# Design review: a minibinder against a YlbF family regulator

The target was a YlbF family regulator from Eubacterium.

Target sequence: MSDTPMELARDIVNLIMESESYQRYKSALEQIISTPEQLEKLKEVISLQNEFGKKRLRGEDDFFLERHVSQNYYKLLLDEDMRDFFKYRKELADTFVSVYNTIADESFVKTLGITLS

Starting binder sequence: MSEEEYEQAKKFTAVLLGMLLGKVMGKDDEDIRQAAYDAYEKLSGSSPDDDEFDYFYDEALDLIA

Computed backbone of the complex, before any changes:
Amino acid sequence: MSDTPMELARDIVNLIMESESYQRYKSALEQIISTPEQLEKLKEVISLQNEFGKKRLRGEDDFFLERHVSQNYYKLLLDEDMRDFFKYRKELADTFVSVYNTIADESFVKTLGITLS
Amino acid sequence: MSEEEYEQAKKFTAVLLGMLLGKVMGKDDEDIRQAAYDAYEKLSGSSPDDDEFDYFYDEALDLIA
């Protein structure tokens, strides 16, 4: 049961989603969702960030969009709930990256006694 | 656990993590799928398999939704 590859992956993700880091992120998001005006402001900034990110991935520089995104982002940070949200989102994202780097590290895998046969 | 089973677990975990990270960063569905694929492809090495990815991605959608 817990020995299947798919079940082990589910267990790892469930542990992350039960973590204090994930719960702090969820709680901060719920606080913003309870205020429709703040939620709309957050959605607008996230949409601008996504637009800029896509341009960056295509190798396109857009200085005015970059500045616009930054200005609107910093306006959000005037609100304590927004500061909390972005803080916990970053901490959670760092956790995801750390877990991913751990599973990709072949040296770490060998330390756990898993072999390439 | 066999080596093949362990590699399957790593690949599925990578898809799940990529999807979760994309969702947490507020990306749209197309970009979330791309983030999951990028994580899968990097871990898959020399032989990424689009049918295998689609299987893991569909399973991840059912789990995380």

All structures, and all judgments of whether a change raised, lowered or preserved binding, were computed rather than measured.

Mutant 1. L17F/D28T replaced two residues of the starting binder. Leu17, in the first helix, had packed against the target's Phe96, Val99 and Tyr100, while Asp28, in the following loop, had formed a salt bridge with target Lys54. This form was predicted to perform worse than the parent and was dropped. Phe17 kept Phe96 and Val99 and reached Ile12, Val13 and Ile16, but lost Tyr100, as did the backbone hydrogen bond from binder Ala39. Thr28 found no steady partner. Either the bulkier ring or the missing charge pair could have been responsible.

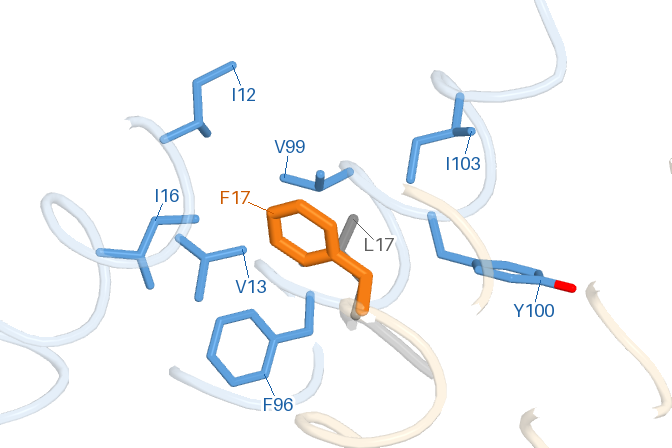
L17F is shown with target Ile12, Val13, Ile16, Phe96, Val99 and Tyr100, with the old side chain in gray, the new one in orange and target residues in blue. In every panel, a dashed line is a polar contact in that particular model; the discussion ignores those that don't recur across predictions.

Mutant 2. L63V shortened a side chain in the binder's third helix, where Leu63 had rested against target Arg10. The predicted call was enhanced binding, and this mutant became the parent. Val63 rested against the same arginine. A compact hydrophobic group may have sat more comfortably beside the aliphatic part of Arg10, but the contacts did not explain the gain.

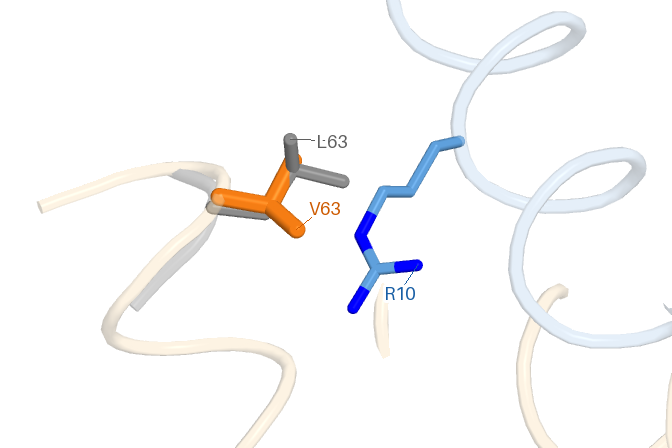
L63V is shown beside target Arg10.

Mutant 3. L43I exchanged one isomer for another in the binder's second helix, where Leu43 had contacted target Ile103 and Ala104. According to the structural model, binding was essentially unaffected, and the parent was retained. Ile43 met both residues, although a backbone hydrogen bond from binder Met25 to target Asn50 disappeared elsewhere. This nonpolar patch apparently accepted either branching pattern.

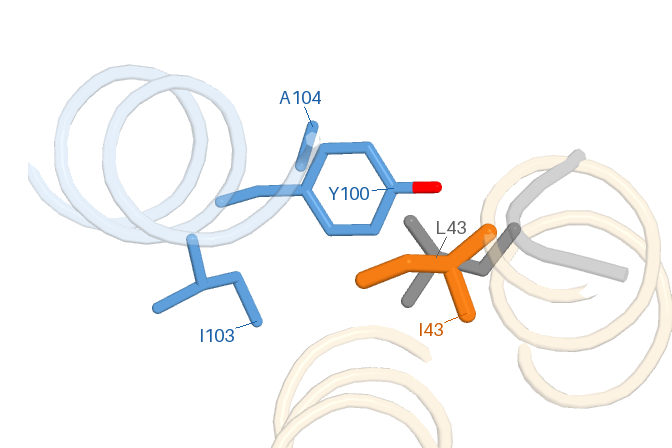
L43I is shown with target Tyr100, Ile103 and Ala104.

Mutant 4. L21I/V24F altered the far end of the binder's first helix. Leu21 had lain against target Ala93 and Phe96. Val24 had touched Tyr25, Arg89, Leu92 and Phe96, with its backbone hydrogen-bonded to Tyr25. The variant was predicted to bind far worse and was discarded. It could not be placed reliably on the target, so no new contacts could be read. A ring at 24 may have crowded an already enclosed site, or branching nearer the backbone at 21 may have spoiled the fit; the two effects could not be separated.

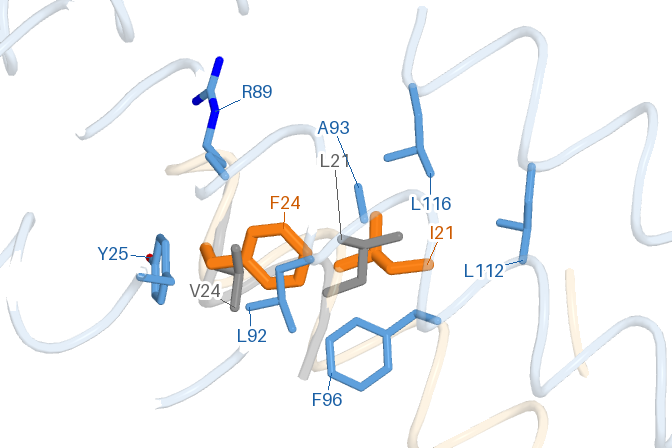
L21I/V24F is shown with target Tyr25, Arg89, Leu92, Ala93 and Phe96.

Mutant 5. L20E put an acid into the binder's first helix, where Leu20 had packed against target Met17 and Phe96. This form was predicted to outperform the parent and took its place, with Val63 carried along. Glu20 touched the same two residues and gained no salt bridge. Nearby, binder Thr13 picked up target Ala9 and binder Leu17 picked up target Val13, while binder Tyr55 slipped away from target Met6. Glutamate's two methylenes may have preserved the nonpolar contact while its carboxylate reached solvent, though why that should beat leucine was unclear.

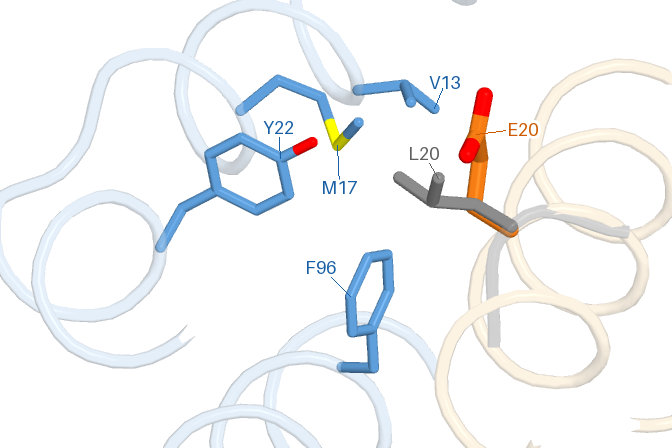
L20E is shown with target Val13, Met17, Tyr22 and Phe96.

Mutant 6. L21A trimmed the binder leucine that had lain against target Ala93 and Phe96 to a methyl group. The prediction was a sharp reduction in binding, and Leu21 stayed. No trustworthy arrangement of the complex emerged. As a single replacement, this showed that position 21 mattered in its own right, probably because alanine left unfilled the hydrophobic space that leucine had occupied.

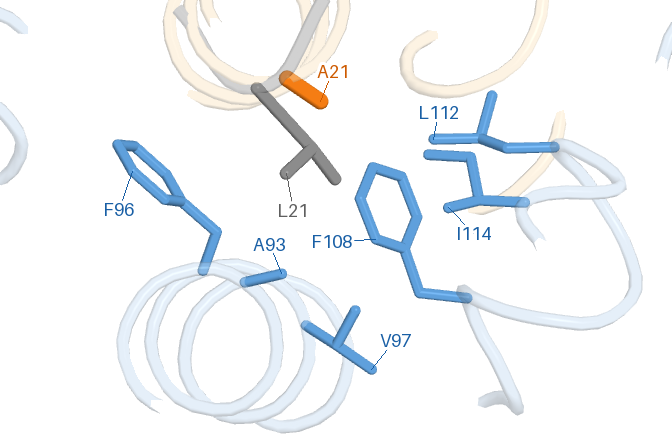
L21A, laid onto the parent's pose, is shown with target Ala93, Phe96, Val97 and Leu112.

Mutant 7. E20Y placed an aromatic ring where the binder's Glu20 had met target Met17 and Phe96. In the structural model it decreased binding, so the glutamate was kept. Tyr20 held both contacts and added target Val13, and binder Tyr55 returned to target Met6. Touching more of the target was therefore not enough. The rigid ring may have fitted less well than a slim, flexible chain, but the contacts themselves offered no reason for the decline.

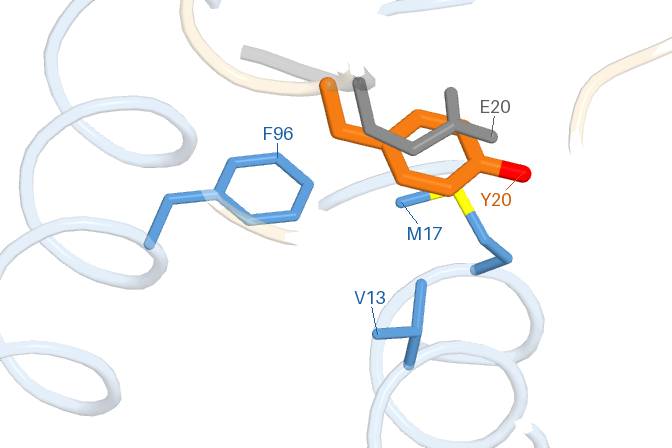
E20Y is shown with target Val13, Met17 and Phe96.

Mutant 8. L21D introduced a short, charged side chain at the binder position facing target Ala93 and Phe96. The variant was expected to bind much more weakly and was not taken forward. Its position on the target was left uncertain. Burying a carboxylate against nonpolar groups costs hydration without compensation, and the shared result with alanine suggested that this site needed hydrophobic bulk.

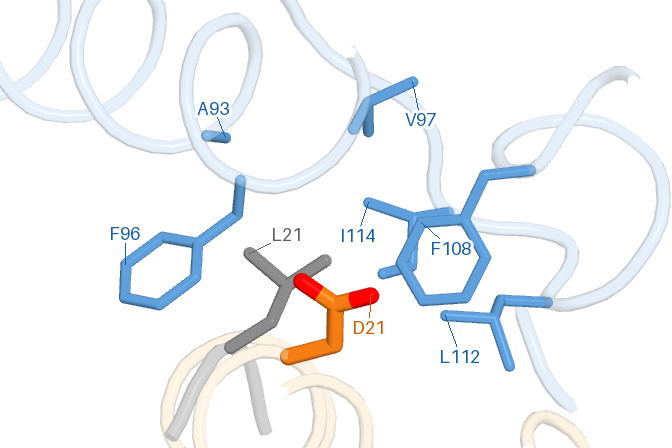
L21D, laid onto the parent's pose, is shown with target Ala93, Phe96, Val97 and Leu112.

Mutant 9. E20D kept the charge but removed one methylene from the binder side chain lying against target Met17 and Phe96. This form was predicted to perform far worse than the parent, which remained in place. The model could not settle on a docking. Charge alone evidently did not account for glutamate's advantage. Aspartate would hold its carboxylate closer to the nonpolar surface and is also a poorer helix former. Leucine, glutamate and tyrosine all offered more nonpolar surface, and all had fared better here.

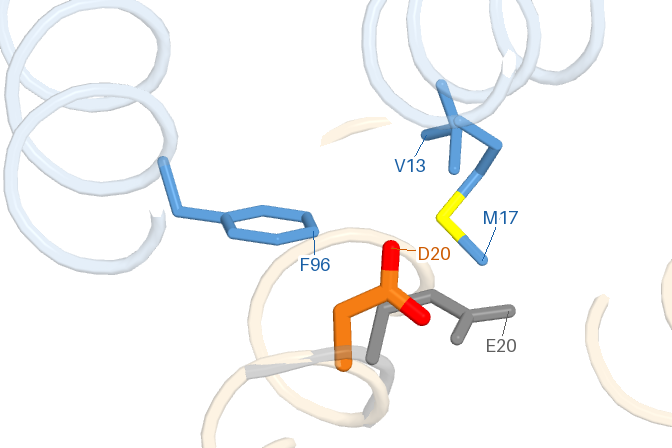
E20D, laid onto the parent's pose, is shown with target Val13, Met17 and Phe96.

Mutant 10. F12S/L16A shrank two residues a turn apart in the binder's first helix. Phe12 had covered target Met6 and Ala9, and Leu16 had covered target Ala9, Arg10 and Val13. The computed verdict was a large loss of binding, and both replacements were dropped. No dependable complex was obtained. Together they probably stripped away much of the hydrophobic cover for this target helix, although the share of each remained unknown.

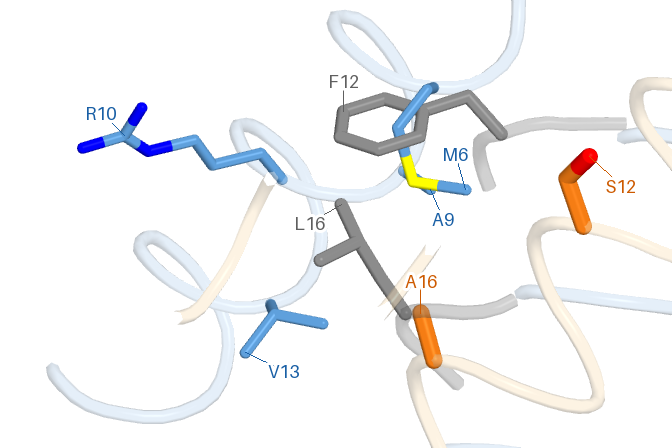
F12S/L16A is shown with target Met6, Ala9, Arg10 and Val13.

Mutant 11. Y55K changed a residue in the binder's third helix that had only grazed target Met6 in the parent. The structural model indicated decreased binding, and Tyr55 was retained. Lys55 made no lasting contact with the target. So light a contact hardly explained the loss, but the ring may also have supported the binder's own packing, and a positive charge had little to offer a methionine.

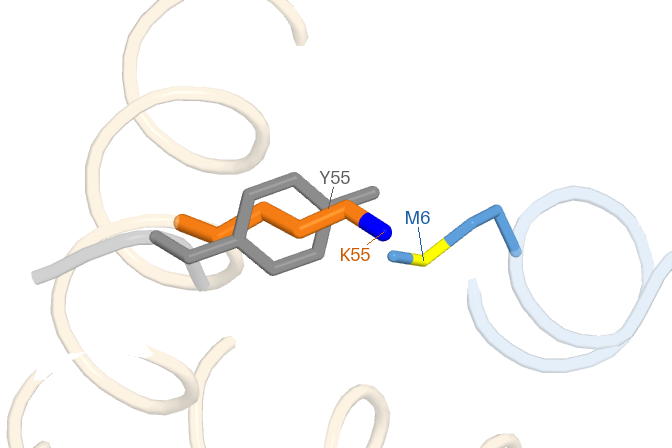
Y55K is shown beside target Met6.

Mutant 12. L21D/Y55L replaced both the binder leucine against target Ala93 and Phe96 and the tyrosine that brushed target Met6. The variant was predicted to bind far worse, leaving the parent unchanged. Again the binding geometry was unresolved. L21D alone had already produced such a result, so the only lesson about Leu55 was that it did not rescue the aspartate.

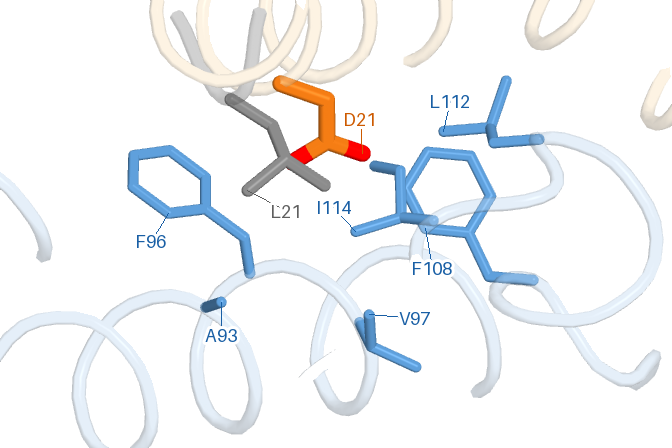
The L21D replacement, laid onto the parent's pose, is shown with target Ala93, Phe96, Val97 and Leu112.

Mutant 13. E59L removed an acid from the binder's third helix, where Glu59 had packed against target Met6. Against the target, this form was predicted to do worse than the parent and was set aside. Leu59 still touched Met6. Glu59 had formed a salt bridge with target Arg10 in the starting design, and although that bridge was not evident in the parent, losing a negative charge near the arginine was a plausible cost.

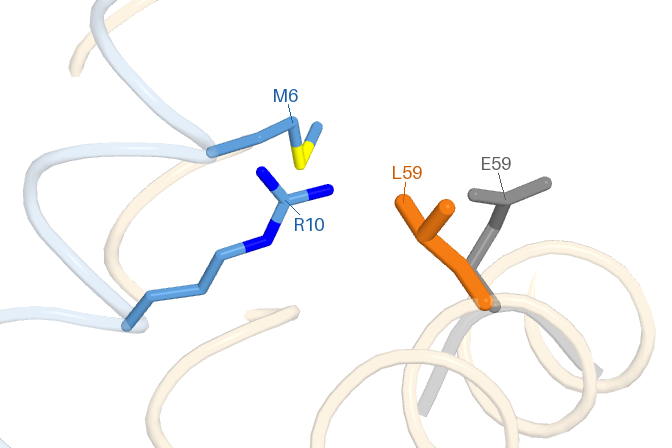
E59L is shown with target Met6 and Arg10.

Mutant 14. Q8W/K42Y added two aromatic rings to the binder. Gln8, in the first helix, had contacted target Pro5, and Lys42, in the second, had just reached target Tyr100. The predicted call was greatly reduced binding, and neither replacement was kept. The complex could not be modelled with confidence. One or both rings may have been too large for their surroundings, but neither was tested alone.

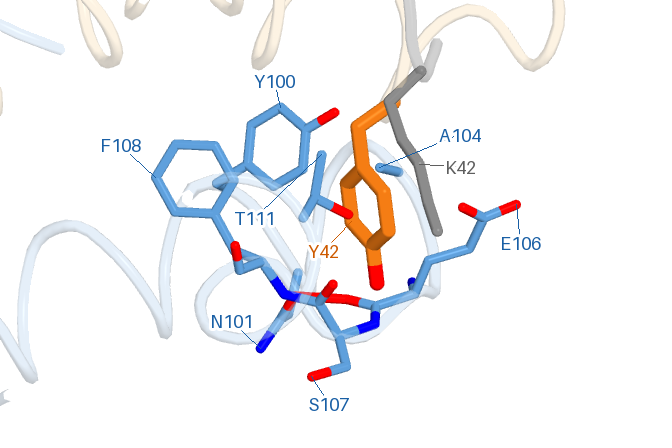
The K42Y replacement, laid onto the parent's pose, is shown with target Tyr100, Asn101, Ala104 and Phe108.

Mutant 15. A39V enlarged a residue in the binder's second helix whose backbone had been hydrogen-bonded to target Tyr100. According to the model, binding fell steeply, so Ala39 stayed. The mutant had no well-defined placement on the target. Because that hydrogen bond required a close approach, valine's two extra methyl groups may have pushed the tyrosine away; its lower helix propensity could also have contributed.

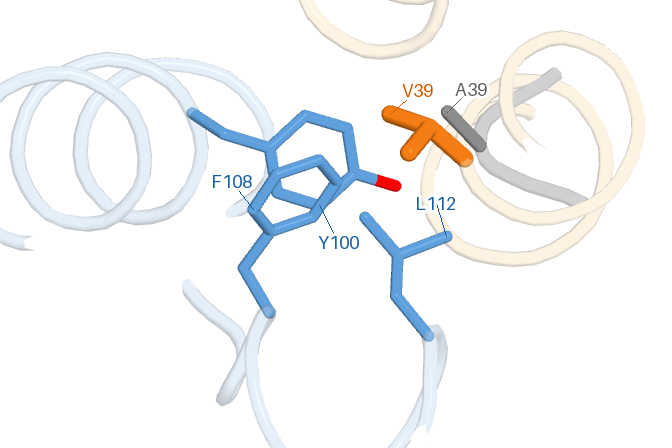
A39V, laid onto the parent's pose, is shown with target Tyr100, Phe108 and Leu112.

Mutant 16. A9F/K42H changed the binder's Ala9, which had touched target Pro5 from the first helix, and Lys42, which had made only glancing contact with target Tyr100. The variant was predicted to bind better and became the parent. Phe9 spread across target Pro5, Leu8, Ala9 and Ile12, while His42 packed against Tyr100. Binder Phe12 gained target Arg10 and binder Tyr55 regained target Met6, whereas binder Met1 lost target Leu8 and binder Thr13 lost target Ala9 and Ile12. Phe9 plausibly filled a hydrophobic patch that alanine could not reach, and histidine offered a compact ring to the tyrosine, but neither could be credited alone.

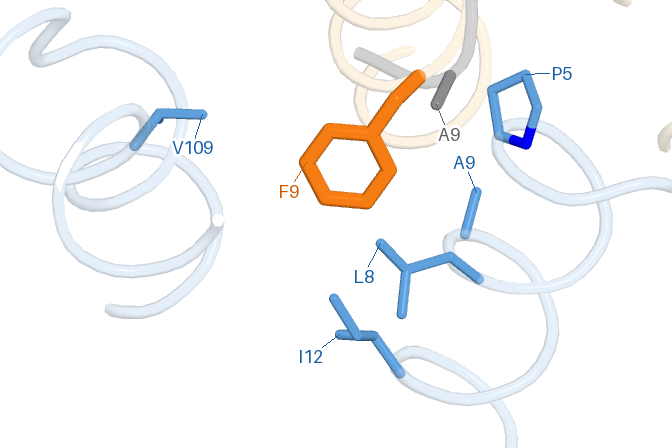
The A9F replacement is shown with target Pro5, Leu8, Ala9, Ile12 and Val109.

The best design overall was mutant 16, which carried A9F/L20E/K42H/L63V. It was predicted to bind far better than the starting design, through a confidently modelled interface.

Final binder sequence: MSEEEYEQFKKFTAVLLGMELGKVMGKDDEDIRQAAYDAYEHLSGSSPDDDEFDYFYDEALDVIA

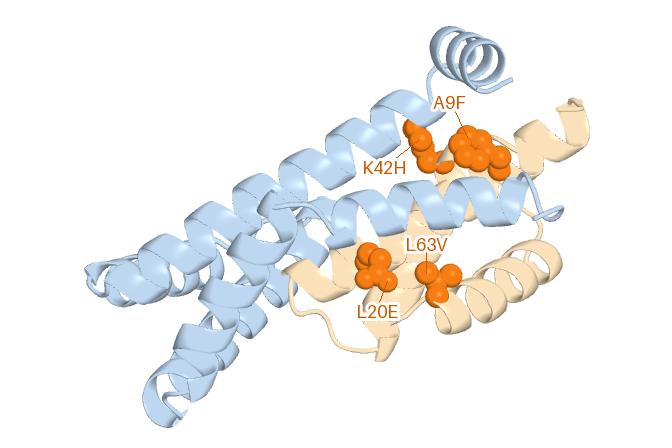
The whole final complex is shown with the target in pale blue, the binder in pale orange and the side chains that differ from the start as orange spheres.

The predictions favored a largely hydrophobic first helix laid across the target's helices. At one end, binder Phe9, Phe12 and Leu16 covered the target from Pro5 to Val13. Farther along, binder Leu17, Leu21 and Val24 met the surface running from target Arg89 to Tyr100, around Phe96. Leucine at 21 had the firmest support, since both alanine and aspartate were heavily penalized; the evidence for the other five came from paired replacements. Facing target Met17 and Phe96, position 20 did best with glutamate, ahead of leucine and tyrosine and far ahead of aspartate.

Around target Tyr100, the models favored a small alanine at binder position 39, histidine at 42 when paired with Phe9, and either leucine or isoleucine at 43. Near target Met6 and Arg10, they favored binder Tyr55, an acid at 59 and valine at 63. The final model also had salt bridges from binder Lys10, Asp31 and Glu59 to target Glu106, Lys54 and Arg10, respectively. The predictions argued against shrinking the central hydrophobic residues, putting aspartate at 20 or 21, enlarging Ala39, or assuming that a larger ring with more contacts would bind better.